Side-chain choices for a nanobody against an SMI1/KNR4 family protein

The surface covered by the binder was formed by helices and loops of an SMI1/KNR4 family protein from Comamonadaceae, and it mixed nonpolar side chains with serines and aspartates. The binder was a 112-residue nanobody, numbered sequentially rather than by an antibody scheme. All structures and binding changes came from computational prediction, and none was measured.

Target sequence: MPFDVDDRFIDAAESDLQTRFPSTYRAAMRKRNGGAVSTPDDDWEIHPVADSSDRKRLARTLSSVVSETLVARDWPGFPQGAVAIANNGAGDLLVFMPKGEDLGAEVFAWRHDSQELDQIAADFSALS

Starting binder: EVQLVESGGGLVQAGGSLRLSCVASGIKYFFLHGAWYRQPPGNERDWVATIVSSIPDYADSVKGRFTVSRDNAKNTLYLQMNSLEPEDTATYYCWDIYRDIWGQGTLVTVSS

Here is the predicted structure of the unmutated complex.
Amino acid sequence: MPFDVDDRFIDAAESDLQTRFPSTYRAAMRKRNGGAVSTPDDDWEIHPVADSSDRKRLARTLSSVVSETLVARDWPGFPQGAVAIANNGAGDLLVFMPKGEDLGAEVFAWRHDSQELDQIAADFSALS
Amino acid sequence: EVQLVESGGGLVQAGGSLRLSCVASGIKYFFLHGAWYRQPPGNERDWVATIVSSIPDYADSVKGRFTVSRDNAKNTLYLQMNSLEPEDTATYYCWDIYRDIWGQGTLVTVSS
Repeated sequence: MPFDVDDRFIDAAESDLQTRFPSTYRAAMRKRNGGAVSTPDDDWEIHPVADSSDRKRLARTLSSVVSETLVARDWPGFPQGAVAIANNGAGDLLVFMPKGEDLGAEVFAWRHDSQELDQIAADFSALS
Repeated sequence: EVQLVESGGGLVQAGGSLRLSCVASGIKYFFLHGAWYRQPPGNERDWVATIVSSIPDYADSVKGRFTVSRDNAKNTLYLQMNSLEPEDTATYYCWDIYRDIWGQGTLVTVSS
């Protein structure tokens, strides 16, 4: 069961990524910082927000939404400005796409092999 | 190959200031989770400061005197050390926590 996370760490992740998360994503991550979600055709592991409030929380959150996004931005075909919020363990990512200075609420699946980008949810709260 | 190189150490009188730098080479991005440790002569390596997602934390002995920061554009982790005391004498090491890579260290000597 993932831990909760304080807003100050979510704020720090936004600062590191130079953007703002959608409100439904922030609300969900505050209560459950990570875990898994399912879509009709796949299971996804949610990238946590890094939490340095104690050593156990930090150790569990090192592969964070910030770190995984920055690594993914070097991959061929990864969409510009996208934020990687989950992976399926096979190289594919769930992403938010940029919308002005912020992120749009829609969740897309980016498939690393085909480089297809498909909207799979209207927002994060629609994921199971 | 990723390498971390510390610099900015040297001899300084008590009450003085130094700014340490740790530059990452071999990658396009930098310290996502960074830390400074120090090893006083003849002693174990002690934690000094950590910065994770722009949130710093400090050992009690340096709180209020030291400031950790980073510069994404320069792939550099910094440690600003003010109000230095002889007890701060040590070799200072930077650590990329995410990649588990250490620098070679830079010596700081604080004289009375």

Initially, the binder's CDR1 loop lay against target L62, V66, S67, L70, V71 and D74. CDR2 met target F9, A12, D16, S52 and L58, while CDR3 touched target L62, S63 and S67. The binder's framework R70 formed a salt bridge with target D16.

1. The predicted effect of Y29->H + Y98->W was better target engagement than the starting design. In CDR1, Y29 had rested on target V71, whereas histidine hydrogen-bonded to target D74 and the backbone of L70. In CDR3, the larger ring at 98 shifted from target L62, S63 and S67 to S67, L70 and V71. These gains apparently outweighed hydrogen bonds lost by binder H33 and S54. Both substitutions were carried forward, their separate contributions unknown.

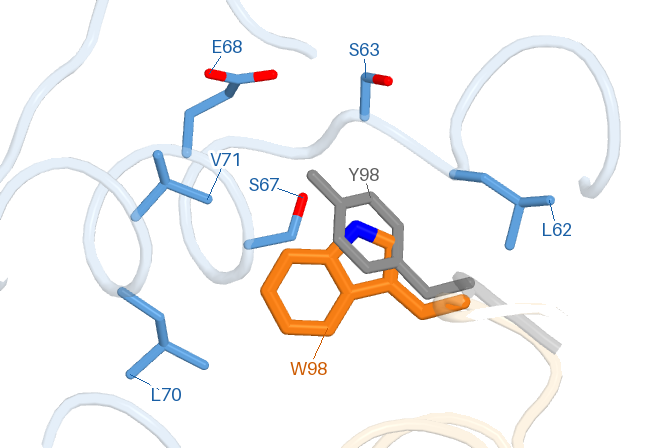
Y98->W near target L62, S67, L70 and V71, with the old side chain gray, the new one orange and target residues blue. Only one of the repeated predictions is pictured each time, with dashes for its possible hydrogen bonds; the discussion ignores those that don't recur across predictions.

2. In the computational screen, L32->R was predicted to weaken binding greatly. This CDR1 leucine had packed against target V66 and S67, and with arginine no reliable complex emerged. A charged group may have fitted poorly there in this version of the binder.

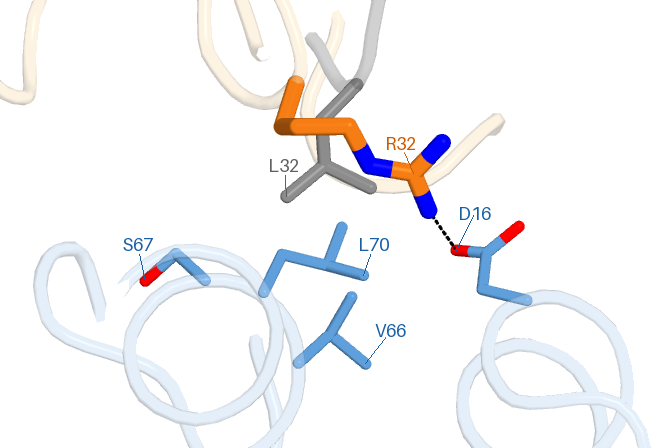
L32->R with target D16, V66, S67 and L70.

3. The binder with L32->M + S54->G was a far weaker predicted hit than the running best. Methionine replaced the branched leucine on target V66 and S67 with a more flexible chain, and glycine removed a CDR2 serine that only grazed target A12. The binder could not be placed with confidence, so new contacts offered no explanation.

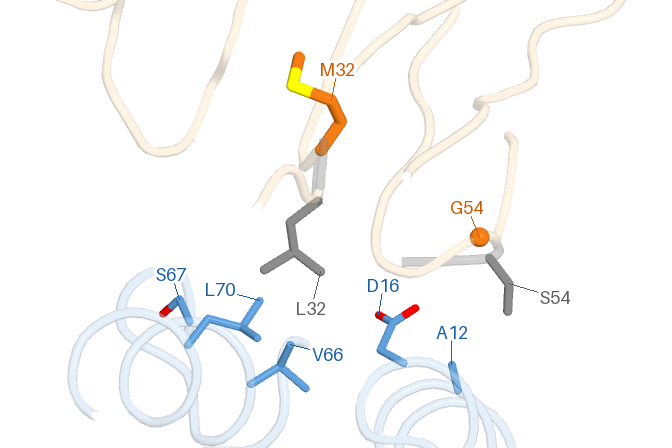
L32->M + S54->G with target A12, D16, V66 and S67.

4. Put simply, F30->Y + S54->P was expected to make the binder stick much less tightly. F30, in CDR1, had lain against target D16 and L70, while S54 contributed little contact. Either the added hydroxyl or proline's backbone constraint could have been responsible, but the modelled arrangement was too uncertain to say.

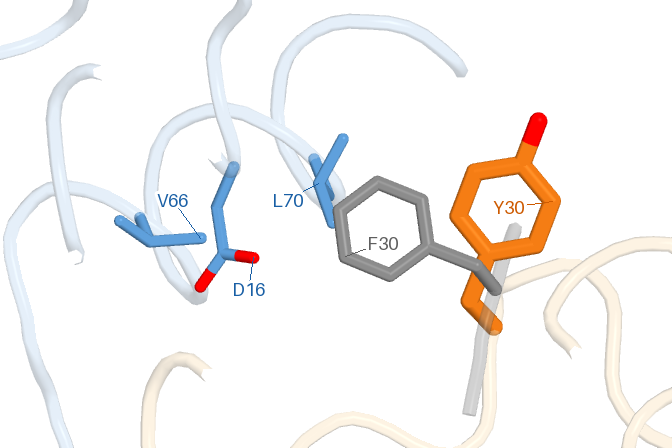
F30->Y with target D16, V66 and L70.

5. Introducing S53->G sharply lowered predicted affinity. This CDR2 serine had hydrogen-bonded to target D16, which glycine scarcely reached. Position 53 appeared to need a side chain, although glycine's flexibility may also have mattered.

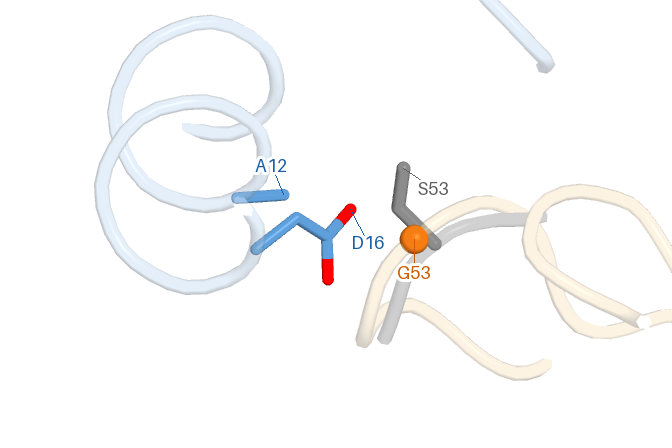
S53->G with target A12 and D16.

6. The computed effect of H29->W + H33->F was reduced engagement relative to the running best. Tryptophan kept contact with target L70 but lost both of histidine's hydrogen bonds. At 33, also in CDR1, phenylalanine packed against target A50 and L62, which histidine had only brushed, and binder L32 gained contact with target L70. The extra packing seemingly did not repay the lost polar contacts.

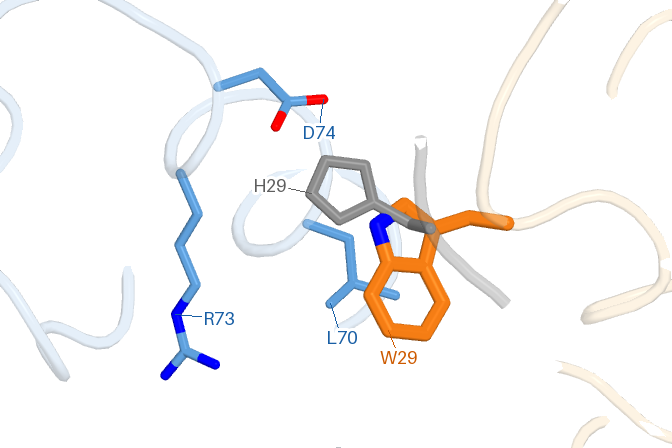
H29->W with target L70, R73 and D74.

7. In the screen, L32->Y + S54->W was predicted to weaken binding severely. Large rings replaced the leucine on target V66 and S67 and the small serine near target A12. Crowding was plausible, but no dependable structure resulted to show it.

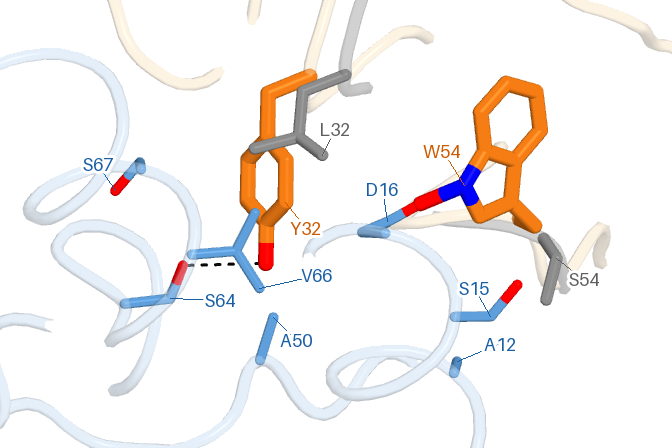
L32->Y + S54->W with target A12, D16, V66 and S67.

8. The binder with H33->W + I55->V was a much weaker hit in the prediction. H33 had made only glancing contact with target A50 and L62, while I55, in CDR2, had packed on target F9 and A12. Tryptophan might have been too bulky or valine too short; the binder's position was too uncertain to decide.

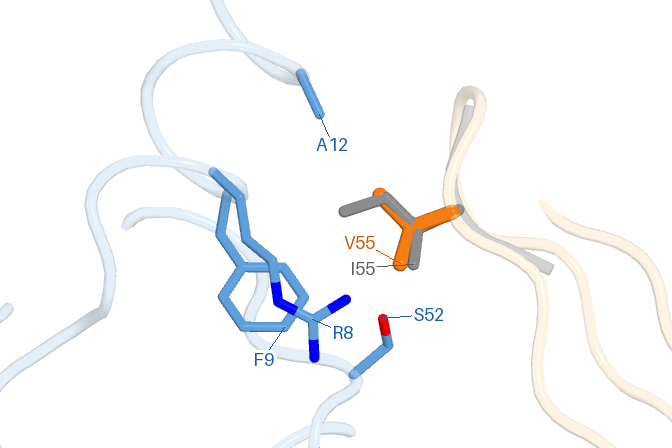
I55->V with target R8, F9, A12 and S52.

9. In plain terms, S53->H made the modelled binder hold far less tightly. Histidine retained a hydrogen bond to target D16 and added packing against target A12, D16, A50 and V66. The contacts alone did not explain the loss, a reminder that touching more residues need not mean fitting better.

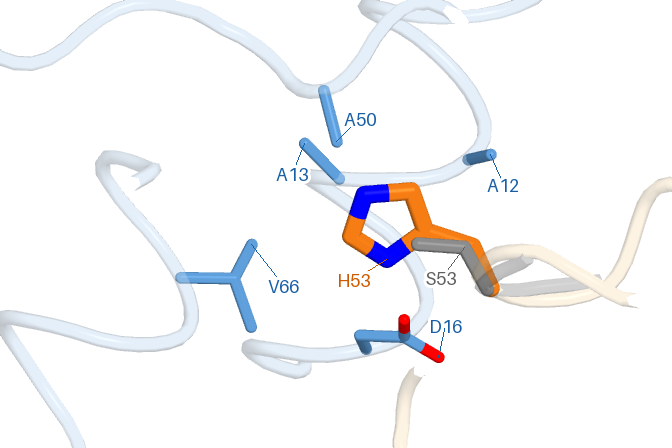
S53->H with target A12, D16, A50 and V66.

10. Introducing H33->M + S53->L raised predicted affinity. Methionine packed against target L58 and L62, where histidine had hardly engaged. Leucine gave up serine's hydrogen bond to target D16 and packed on A12, A13, D16 and V66. Elsewhere, binder L32 reached target L70 and binder N72 hydrogen-bonded to target D16, while binder I97 left target L62. Aliphatic side chains seemed to suit these largely nonpolar patches. The pair joined the running best, with neither tested alone.

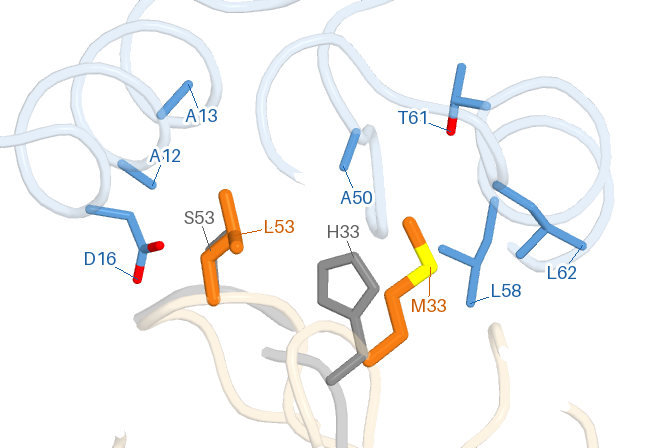
H33->M + S53->L with target A12, A13, D16, L58 and L62.

11. The predicted effect of L53->F + W98->R was poorer engagement than the running best. Phenylalanine left target A12 and A13 and lay against D16, A50, S64, V66 and S67. Arginine kept only target S67 of tryptophan's contacts with L62, S67 and V71. Despite gains at binder H29 and S54, binder L32 lost target V66, M33 lost target L58, and binder R70 lost its salt bridge, suggesting a shifted interface.

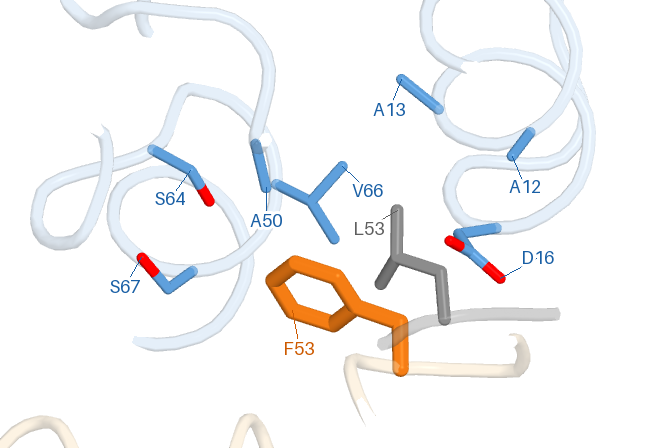
L53->F with target A12, A13, D16, A50 and V66.

12. On its own, L53->F was predicted to weaken binding greatly. The ring again abandoned target A12 and A13, touching D16, A50 and V66, and the same losses recurred at binder L32, M33 and R70. Phenylalanine was therefore enough to cause that disruption. W98->R had, if anything, softened the penalty in the previous trial.

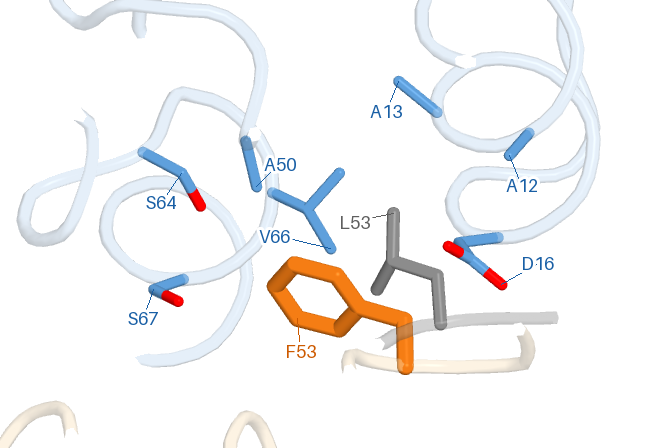
L53->F with target A12, A13, D16, A50 and V66.

13. The binder with L32->H + L53->G was a far weaker computed hit than the running best. Histidine hydrogen-bonded to target D16 and kept V66, but lost S67 and L70. Glycine surrendered nearly all the packing at 53, consistent with its earlier cost. Binder F30 gained target D16 and L70, while binder M33 lost target L58 and N72 lost its hydrogen bond.

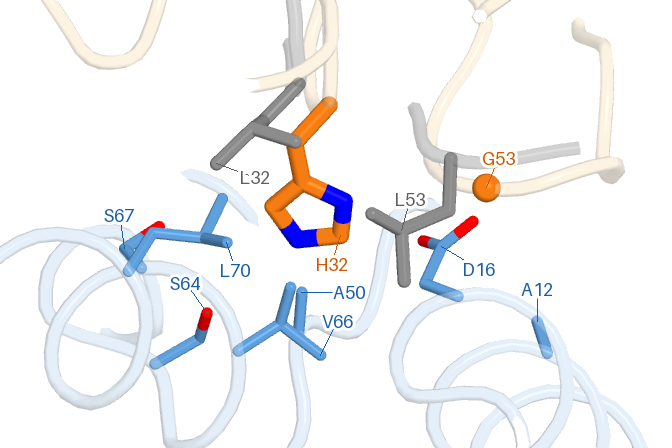
L32->H + L53->G with target A12, D16, V66, S67 and L70.

14. Put simply, L32->R was expected to loosen this running best considerably. Leucine had by then covered target V66, S67 and L70. As in trial 2, arginine yielded no trustworthy complex, so the substitutions at 33 and 53 had not made it acceptable.

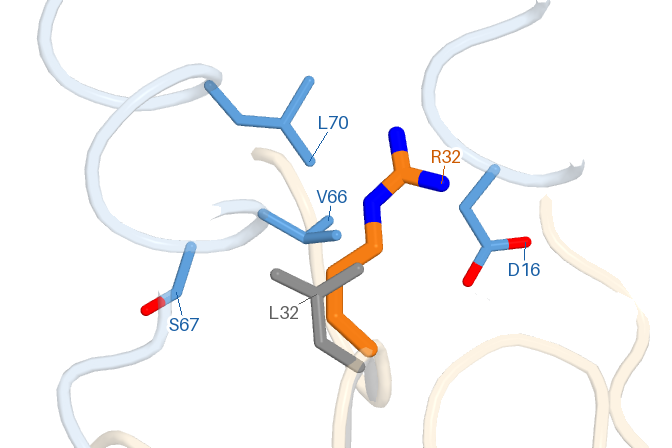
L32->R with target D16, V66, S67 and L70.

15. Introducing F30->G increased predicted affinity, and the substitution was kept. In this background neither phenylalanine nor glycine touched the target consistently, and the only contact change was the loss of binder N72's hydrogen bond to target D16. Contacts thus did not explain the gain. Removing the ring or freeing the backbone may have let CDR1 settle more favorably.

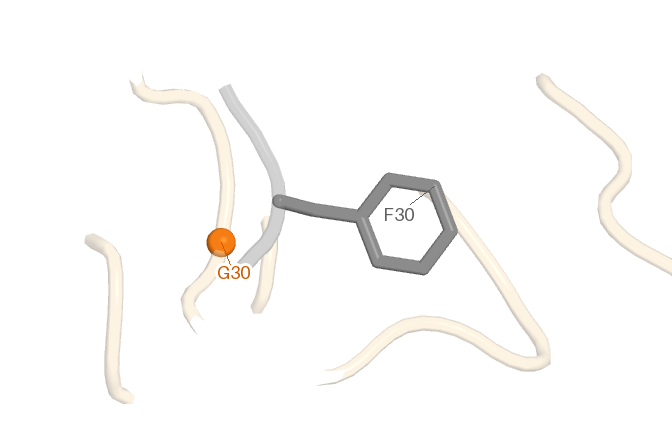
F30->G, with no target residue close enough to be drawn.

16. The predicted effect of L32->R + G34->A was engagement comparable to the running best, which stayed unchanged. Arginine lost leucine's contacts with target V66 and S67, kept L70, and formed a salt bridge with target D16. Position 34, in CDR1, made no steady contact either way. Arginine's earlier penalty evidently depended on context: G30, A34 or both may have helped accommodate it.

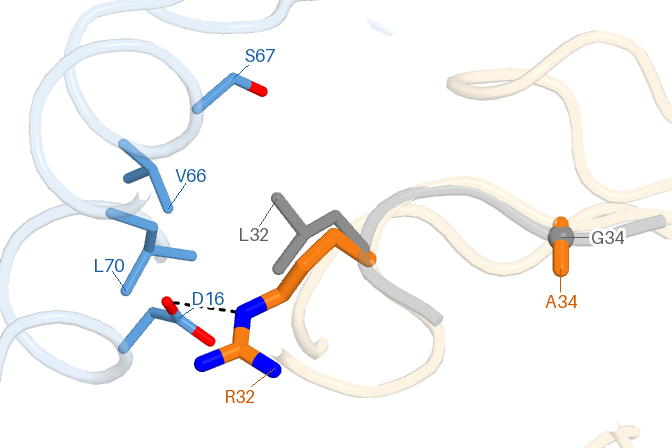
L32->R + G34->A with target D16, V66, S67 and L70.

The best design overall came from trial 15 and carried Y29->H + F30->G + H33->M + S53->L + Y98->W. It was predicted to bind far better than the start, with a confidently modelled interface.

Final binder: EVQLVESGGGLVQAGGSLRLSCVASGIKHGFLMGAWYRQPPGNERDWVATIVLSIPDYADSVKGRFTVSRDNAKNTLYLQMNSLEPEDTATYYCWDIWRDIWGQGTLVTVSS

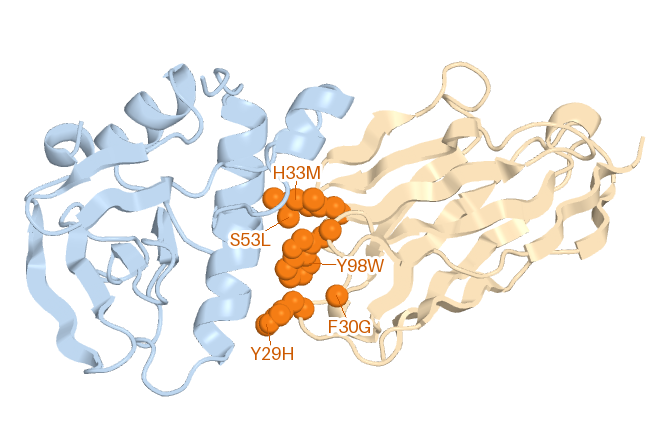
The whole final complex, with the target pale blue, the binder pale orange and side chains differing from the start as orange spheres.

Taken together, the predictions favored aliphatic packing supported by a few polar contacts. The binder's L53 covered target A12, A13, D16 and V66; its L32 covered target V66, S67 and L70; and its M33 met target L58 and L62. Binder V52 rested on target S52 and L58, and I55 on target R8, F9 and A12. Binder W98 lay on target S67 and V71, although its necessity was not established. The target's aspartates were met by a hydrogen bond from binder H29 to D74 and a salt bridge from binder R70 to D16. At binder position 30, glycine was preferred to phenylalanine once the ring made no steady contact.

The clearest choices to avoid were glycine, histidine and phenylalanine at binder position 53, where a branched aliphatic side chain seemed to fit best. No replacement for binder L32 improved predicted binding, and arginine was tolerated only alongside G30 and A34. Variants that changed binder S54 or I55, or put large rings at 29 and 33, also fared worse, but those substitutions came in pairs and could not be blamed individually.